How does an antibody grip a surface where carboxylates, which are costly to take out of water, lie beside greasy side chains? This site on a YlxR domain-containing protein from Negativicutes poses that problem across a helix, neighbouring strands and an acidic loop.

Target sequence: MKGQKNIPERMCLGCRTVHPKKDMIRVVRSPENVYSVDMTGKSPGRGAYICRNEECFRRAEKEHGFERAFKSKMEVAIYETLRKEIFQDEVASKES

Starting antibody Fv: VH: QVQLQESGPGLVKPSETLSLTCTVSGFSVSGYNLHWVRQAPGKGLEWLGVIFSSGKTKYNTPFTSRLTISVDTSKNQFSLKLSSVTAADTAVYYCARRAPGEDVHWGQGTLVTVSS VL: EIVLTQSPDFQSVTPKEKVTITCRASQSILLLLHWYQQKPDQSPKLLIKHARLLQSGIPSRFSGSGSGTDFTLTINSLEAEDAATYYCQQSYNYPWTFGQGTKLEIK

Co-folded model of the target and the binder:
């Protein structure tokens, strides 16, 4: 029984569907209350996940998904910083 | 373990083309944005340009006519060519990698001197 | 192009004193300001990213603050090994730009 599909999955805060963690971006609130993108999966703090596209980020922001996940109010500057960090550069195929 | 190492000639004559290669390990060049930065002796850091994982480039304004950044995925390398060099191009050249949300990883730097 | 102006350009400091270095951006860069330390003949070393996030392995005497256009790097109780040149760098827009640097020396 069991060990089928031992791929870690999480729900995207934007589209609200479940995906493998490796296909998503982890946003982390550190114990010092600093928000950042965590590509390692190992940064300490409370994590939340989104698909790497602007629509999922926009939905998560509009519906307060990050604030519910982090149990904290988030300033506009933090959202804009995260959006800029995630989407500023063009991205390669996930397969690389 | 992510590593970047610059290589190329340490001496280049004026008016010629400065050519450097960054050899990387611990990651594939095809998955990252790849940068060149330089520092003239005793001076500050100057960003030269980036090649995005898409293959598009952006160059700092003073270098748009002289700079080419390219990637060789089969060798897991990326390179810089700077044409028509003068003594003002003498600097330590750094290659660097960035992925969204990650810190910039720097190479060790290589000094290139432009002299007759 | 976003200009980053650091202050001071140079400071000679007694050990154990508090040091403050400022970086002012010519336009808002949100929190996309990073601090580097560079010692002679070495690559720059990231101390703080996103204005405030201390990097792993960096002593807790370093801290960063600010947002928008005004940013500060603070070294509480300076130590001899902190003698270096410090740069701020913005990643808000291309081209990336650096401050002109602040050189700290120990008295």
């Amino acid at each position: 029984m069991k060990g089928q599909k031992n791929i870690p999955e999480r729900m995207c805060l934007g589209c609200r569907t479940v995906h493998p963690k490796k296909d998503m971006i982890r946003v982390v609130r550190s114990p010092e209350n600093v928000y950042s993108v965590d590509m390692t999966g190992k940064s300490p703090g409370r994590g939340a996940y989104i698909c790497r596209n602007e629509e999922c980020f926009r939905r998560a922001e509009k519906e307060h998904g990050f604030e519910r996940a982090f149990k904290s109010k988030m300033e506009v500057a933090i959202y804009e910083t995260l959006r800029k960090e995630i989407f500023q550069d063009e991205v390669a195929s996930k397969e690389s | 373990q992510v590593q970047l190492q610059e290589s190329g000639p340490g001496l280049v004559k004026p008016s010629e083309t400065l050519s450097l290669t960054c050899t990387v390990s611990g990651f594939s060049v095809s998955g990252y944005n790849l940068h060149w930065v330089r520092q003239a002796p005793g001076k500050g850091l100057e960003w030269l340009g980036v090649i995005f994982s898409s293959g598009k480039t952006k160059y700092n304004t003073p270098f748009t006519s002289r700079l080419t950044i390219s990637v060789d995925t089969s060798k897991n390398q990326f390179s810089l060519k700077l044409s028509s060099v003068t003594a003002a191009d003498t600097a330590v050249y750094y290659c660097a990698r960035r992925a969204p949300g990650e810190d910039v990883h720097w190479g060790q730097g290589t000094l290139v001197t432009v002299s007759s | 192009e976003i200009v980053l102006t650091q202050s001071p350009d140079f400071q000679s400091v007694t050990p154990k004193e508090k040091v403050t270095i400022t970086c002012r951006a010519s336009q808002s860069i949100l929190l996309l300001l990073h601090w580097y330390q560079q010692k002679p003949d070495q690559s720059p070393k990231l101390l703080i990213k996103h204005a405030r996030l201390l990097q792993s392995g960096i002593p807790s005497r370093f801290s960063g603050s600010g947002s928008g256009t005004d940013f500060t790097l603070t070294i509480n109780s300076l130590e001899a090994e902190d003698a270096a040149t410090y740069y701020c760098q913005q990643s808000y827009n291309y081209p990336w730009t650096f401050g002109q640097g602040t050189k700290l020396e120990i008295k």

All structures and outcomes here are computed rather than measured, so real binding may differ. Antibody residues are labelled heavy or light and numbered sequentially along each chain; all other residues belong to the target.

Initially, the light chain lies along the helix at Thr81, Lys84 and Glu85, while the heavy chain meets the loop around Asp89 and Glu90. Each candidate is made from, and compared with, the best design so far, called the reference.

## Light 91

Does asparagine in place of light Ser91 affect binding?

Result: It doesn't appear to in the prediction. This CDR-L3 position hydrogen-bonds to Gln88 through its backbone, which either residue can supply. The starting design remains the reference.

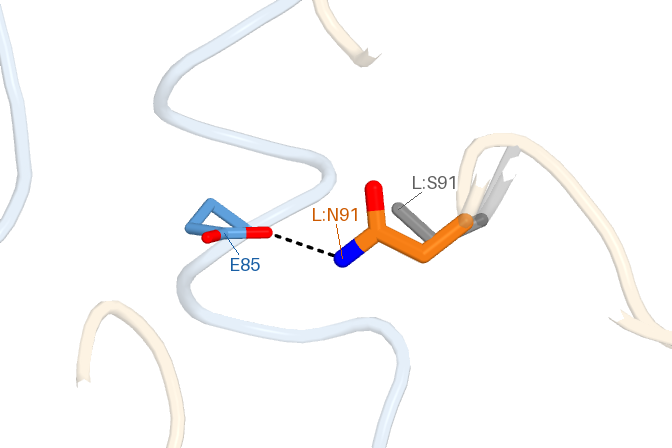
Asparagine in place of light Ser91 near Glu85, with the old side chain gray, the new one orange and target residues blue. The close-ups each come from a single predicted structure, whose polar contacts are dashed; only those that persist from model to model count as bonds in the text.

## Heavy 52 and 98

How does a candidate with asparagine in place of heavy Phe52 and tyrosine in place of heavy Arg98 fare?

Result: It is predicted to fare better. In CDR-H2, packing against Asp89 gives way to packing against Val91. In CDR-H3, the salt bridge to Asp89 disappears, and the tyrosine only grazes Glu85. The pose shifts, bringing light Leu31 against Ala77 and Ile78 and pairing light Arg52 with Glu75. Neither edit can be credited alone, and both enter the reference.

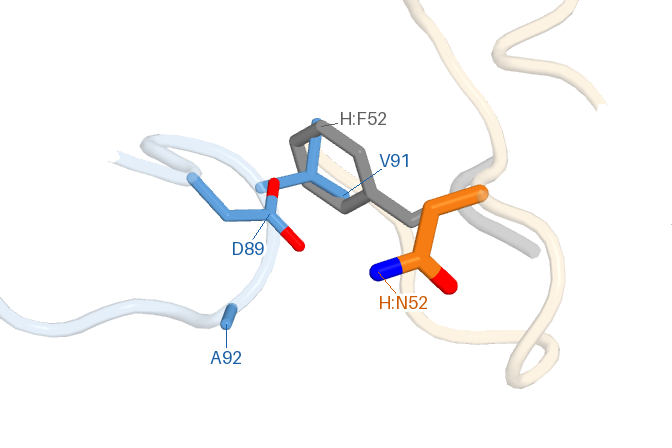
Asparagine in place of heavy Phe52 near Asp89, Val91 and Ala92, with the old binder laid onto the new pose.

## Light 92

Would you expect tryptophan in place of light Tyr92 to loosen the hold?

Result: Yes, the modelled hold loosens. Both CDR-L3 residues rest against Lys84 and hydrogen-bond to it through their backbone. Elsewhere, light Leu30 leaves Thr81 and light Arg52 loses Glu75, so the larger ring may act indirectly. The reference stands.

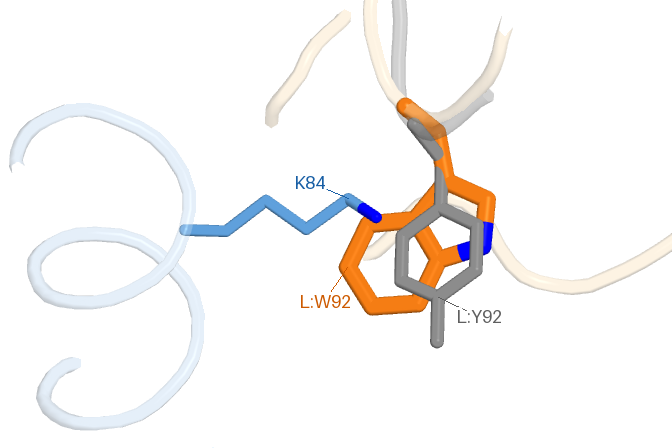
Tryptophan in place of light Tyr92, beside Lys84.

## Heavy 100

What is the expected outcome of asparagine in place of heavy Pro100?

Result: Predicted binding is about unchanged. Asparagine keeps this CDR-H3 position against Glu85 and adds a hydrogen bond to that residue's backbone, perhaps only repaying the cost of shedding water. Proline stays.

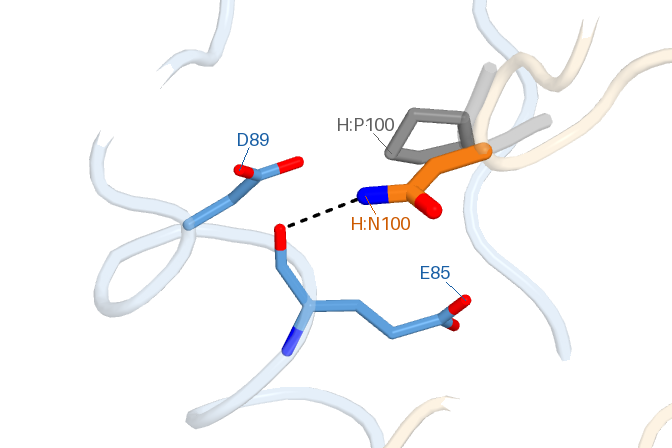
Asparagine in place of heavy Pro100, near Glu85 and Asp89.

## Heavy 102 and light 52

Do tyrosine in place of heavy Glu102 and phenylalanine in place of light Arg52 affect binding?

Result: They seem to: predicted binding weakens. Heavy 102, in CDR-H3, trades contact with Thr40 for a backbone hydrogen bond to Glu85. Light 52, in CDR-L2, keeps Val34 but loses its salt bridge to Glu75. The pose shifts, and light Leu31 loses helix contacts. Either edit could be responsible, and neither is kept.

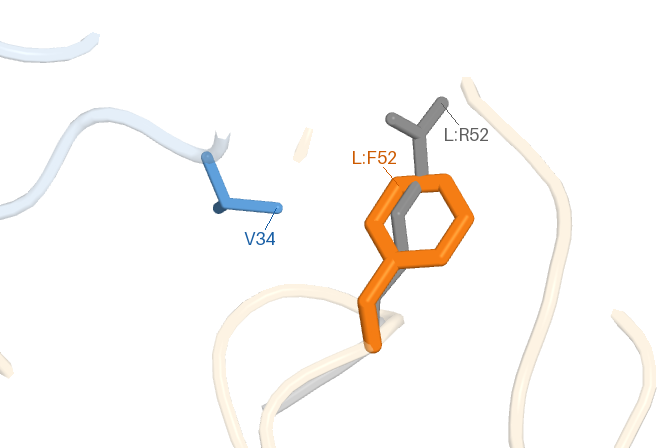
Phenylalanine in place of light Arg52 beside Val34, with the old binder laid onto the new pose.

## Heavy 56 and 101

How does the antibody fare with tryptophan in place of heavy Lys56 and valine in place of heavy Gly101?

Result: It fares far worse in the prediction. Both original residues only brush the target. Tryptophan now presses on Asp89 and Ser93, and valine on Ser36, Val37 and Asp38, but heavy Asn52 loses Val91 and light Leu31 loses Ala77 and Ile78. Added bulk at either position may disturb the fit elsewhere. Both edits are dropped.

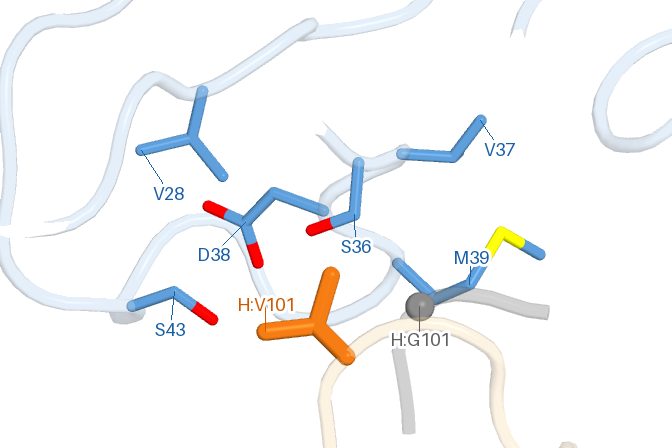
Valine in place of heavy Gly101, near Ser36, Val37 and Asp38.

## Heavy 102 and light 31

Would threonine in place of heavy Glu102 and lysine in place of light Leu31 loosen the hold?

Result: Yes, it is predicted to loosen. Threonine gives up Thr40 and finds no lasting partner. In CDR-L1, leucine lies against Ala77, Ile78 and Thr81, whereas lysine merely skims Thr81 in a shifted pose. Lost nonpolar packing is a plausible cause, though the edits cannot be separated. The reference stands.

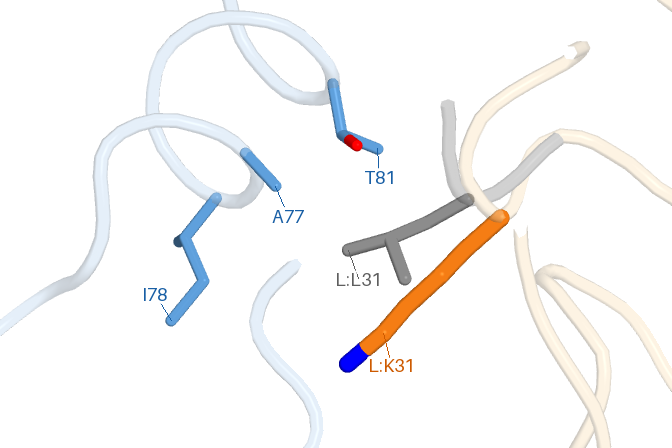
Lysine in place of light Leu31, near Ala77, Ile78 and Thr81.

## Light 52

What should follow from leucine in place of light Arg52?

Result: Binding is expected to improve. Leucine keeps the Val34 contact and gives up the Glu75 salt bridge. The pose shifts, shedding some packing while CDR-L3 gains hydrogen bonds to Gln88 and Asp89. A compact nonpolar side chain may suit Val34 better than a long charged one. This candidate becomes the reference.

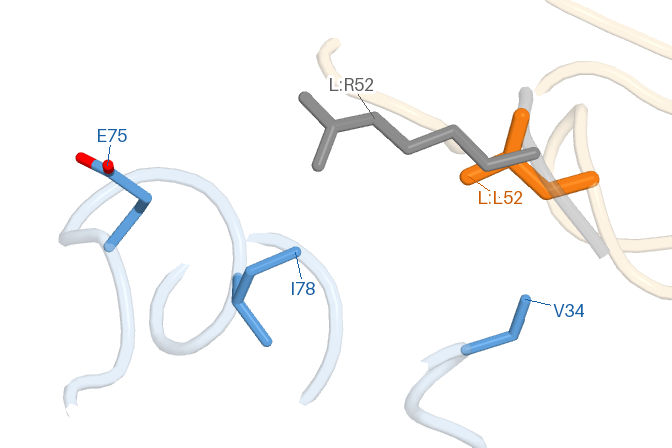
Leucine in place of light Arg52, near Val34, Glu75 and Ile78.

## Heavy 100

Does tyrosine in place of heavy Pro100 affect binding?

Result: It seems to: computed binding improves greatly. Proline reaches Glu85 and Ile86, while tyrosine also reaches Ile25, Val37 and Met39. Covering this hydrophobic patch probably drives the gain. As the pose shifts, heavy Asn33, Val50 and Asn52 close around target Val91, although light-chain hydrogen bonds to Gln88 are lost. Tyrosine joins the reference.

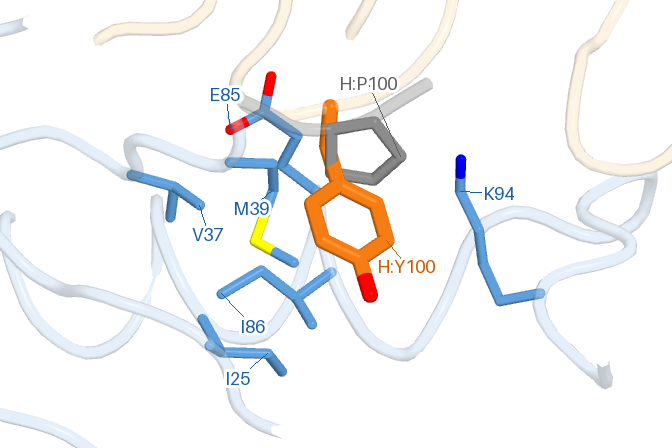
Tyrosine in place of heavy Pro100, among Ile25, Val37, Met39, Glu85 and Ile86.

## Heavy 98 and 102

How does a candidate with arginine in place of heavy Tyr98 and asparagine in place of heavy Glu102 fare?

Result: It is predicted to fare far worse. Arginine replaces a hydrogen bond to Glu85 with salt bridges to Glu85 and Asp89. Asparagine swaps faint contact with Met39 and Thr40 for a backbone hydrogen bond to Glu85. However, the pose shifts and heavy Lys56 and Lys58 release target Glu90, which may outweigh the new bonds. Neither edit is kept.

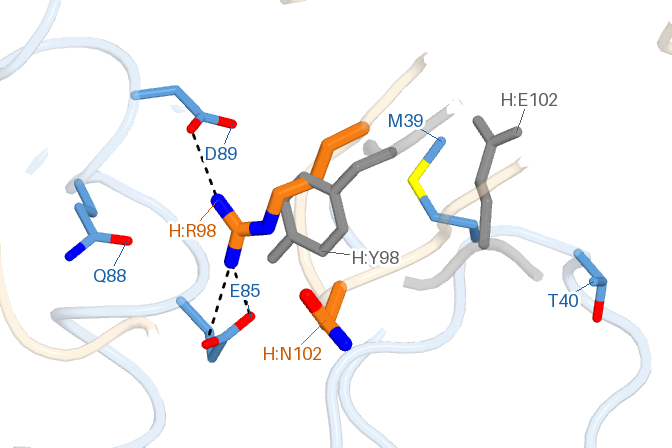
Arginine in place of heavy Tyr98 and asparagine in place of heavy Glu102, near Met39, Thr40, Glu85 and Asp89.

## Heavy 100

Would you expect arginine in place of heavy Tyr100 to loosen the hold?

Result: Yes, the modelled hold loosens sharply. Arginine hydrogen-bonds to the backbones of Glu85 and Gln88 but abandons Ile25, Val37, Met39 and Ile86. Its charge probably suits that greasy patch poorly. Tyrosine stays.

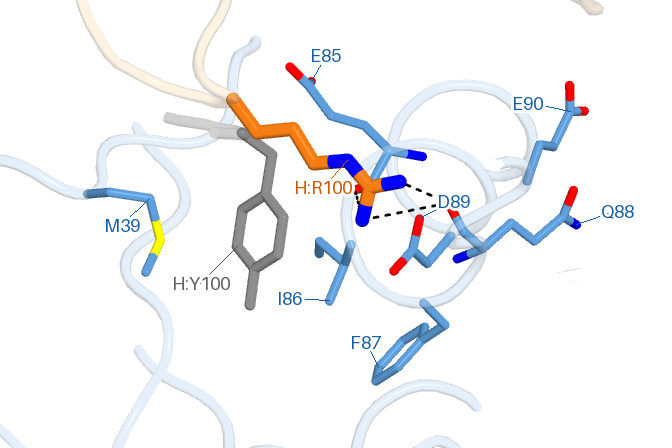
Arginine in place of heavy Tyr100, near Met39, Glu85, Ile86 and Gln88.

## Heavy 100

What is the expected outcome of phenylalanine in place of heavy Tyr100?

Result: Predicted binding diminishes. Phenylalanine lacks the hydroxyl, yet keeps all of tyrosine's packing partners and adds target Arg52. The contacts do not explain the loss. The reference stands.

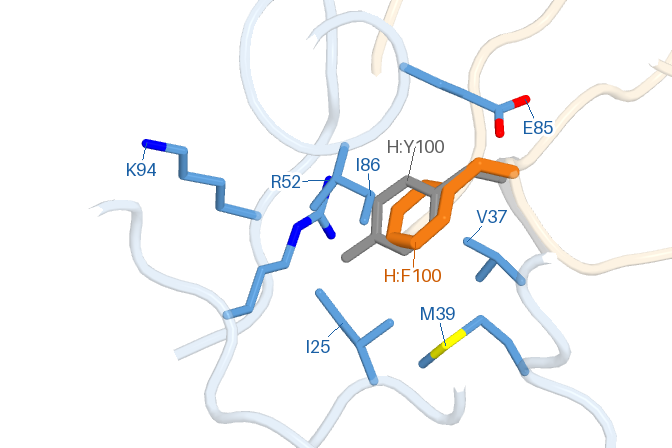
Phenylalanine in place of heavy Tyr100, among target Ile25, Val37, Met39, Arg52 and Ile86.

## Heavy 58

Does aspartate in place of heavy Lys58 affect binding?

Result: It seems to: predicted binding weakens greatly. This CDR-H2 lysine lies against Glu90 and Val91 and forms a salt bridge with Glu90. Aspartate makes no stable contact, probably because like charges repel, and other heavy-chain residues lose Val91 too. Lysine stays.

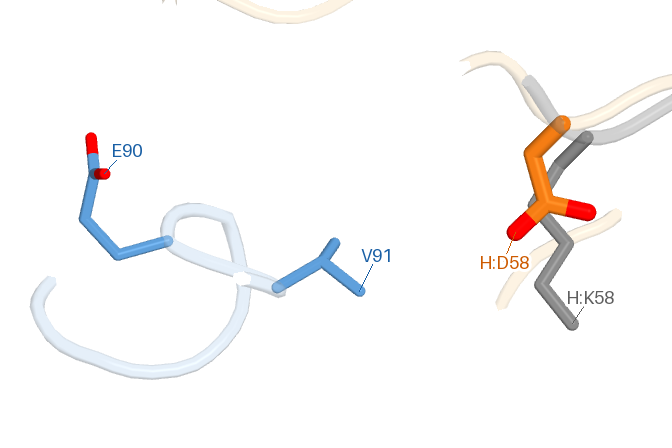
Aspartate in place of heavy Lys58, near Glu90 and Val91.

## Light 94

How does the candidate with leucine in place of light Tyr94 fare?

Result: It fares far worse in the prediction. The CDR-L3 tyrosine hydrogen-bonds to Asp89 and rests against Asp89 and Val91. Leucine touches Glu90 and Val91, but its side chain cannot donate that bond. The pose shifts and heavy Asn33 also loses its bond to Asp89, suggesting that tyrosine helps seat the acidic loop. The edit is dropped.

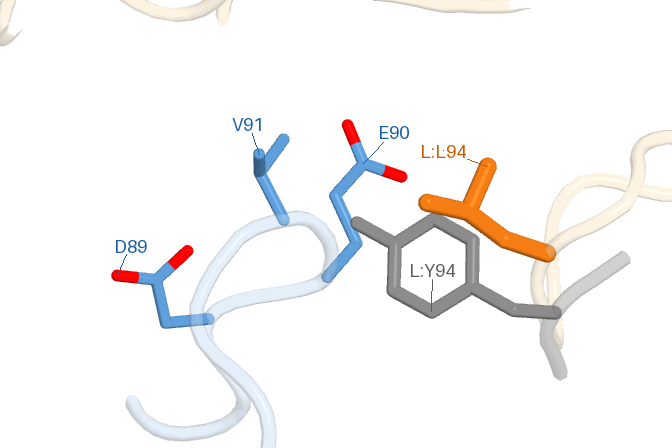
Leucine in place of light Tyr94, near Asp89, Glu90 and Val91.

## Heavy 100

Would leucine in place of heavy Tyr100 loosen the hold?

Result: No, the predicted hold is about the same. Leucine loses Ile25 and Met39 but retains Val37, Glu85 and Ile86. Neither a ring nor a hydroxyl therefore seems essential, which leaves phenylalanine's result unexplained. The reference keeps tyrosine.

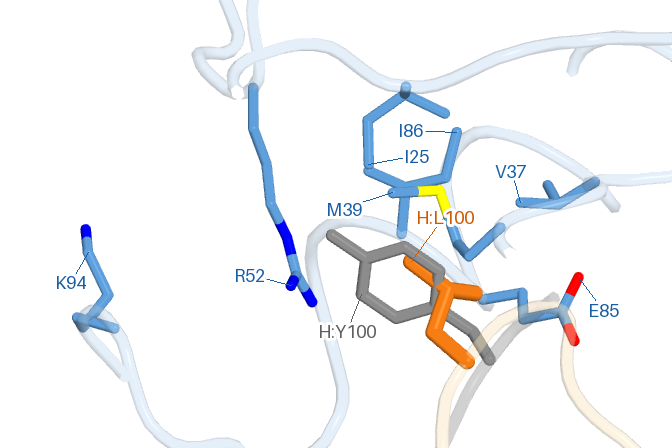
Leucine in place of heavy Tyr100, near Ile25, Val37, Met39, Glu85 and Ile86.

## Light 31

What should follow from aspartate in place of light Leu31?

Result: Binding is expected to diminish greatly. Leucine lies against Thr81 and hydrogen-bonds to it through its backbone, whereas aspartate scarcely reaches it. The pose shifts, and heavy-chain packing around Val91 is lost. A carboxylate is probably unwelcome against this acidic helix. Leucine stays.

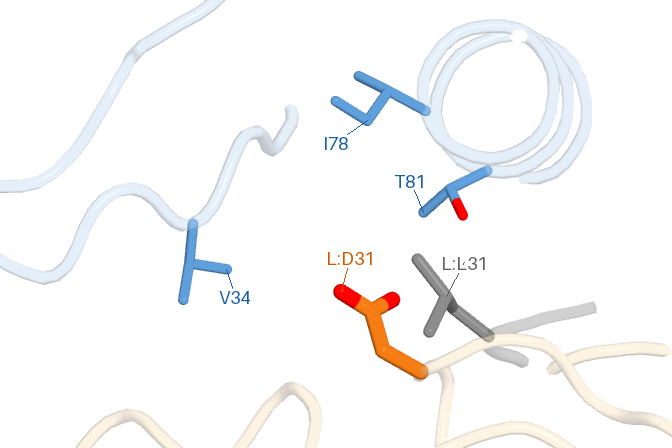
Aspartate in place of light Leu31, near Val34, Ile78 and Thr81.

## What the target wants

The best design carries asparagine in place of heavy Phe52, tyrosine in place of both heavy Arg98 and heavy Pro100, and leucine in place of light Arg52. It is predicted to bind far better than the start, with a confidently modelled interface.

Final sequence: VH: QVQLQESGPGLVKPSETLSLTCTVSGFSVSGYNLHWVRQAPGKGLEWLGVINSSGKTKYNTPFTSRLTISVDTSKNQFSLKLSSVTAADTAVYYCARYAYGEDVHWGQGTLVTVSS VL: EIVLTQSPDFQSVTPKEKVTITCRASQSILLLLHWYQQKPDQSPKLLIKHALLLQSGIPSRFSGSGSGTDFTLTINSLEAEDAATYYCQQSYNYPWTFGQGTKLEIK

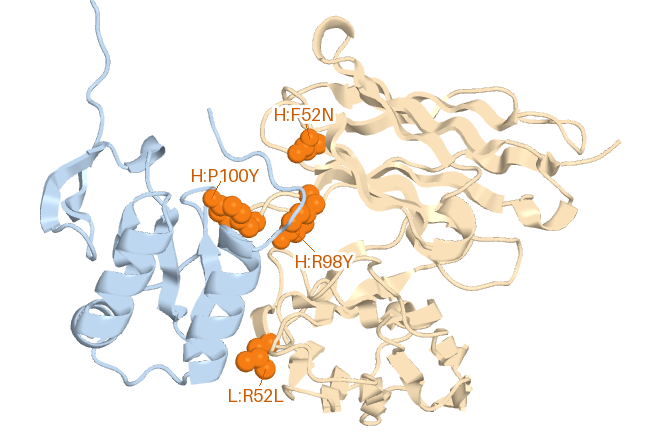
The whole final complex, with the target pale blue, the antibody pale orange and side chains that differ from the start as orange spheres.

The predictions favor tyrosine or leucine at heavy 100, against the hydrophobic patch around Val37 and Ile86. They also favor leucine at light 52, against Val34, and at light 31, against Thr81. At the acidic loop, they favor a positive charge at heavy 58 for Glu90 and a hydrogen-bonding tyrosine at light 94 for Asp89. Heavy Asn52 and heavy Tyr98 are supported only as a pair. Heavy Gly101, whose backbone bonds to that of Met39, may be best left small, though it is never edited alone.

The predictions disfavor aspartate at heavy 58 or light 31, arginine or phenylalanine at heavy 100, tryptophan at light 92 and leucine at light 94. Extra salt bridges and hydrogen bonds appear to be a poor trade when they cost the hydrophobic patch or the grip on Glu90.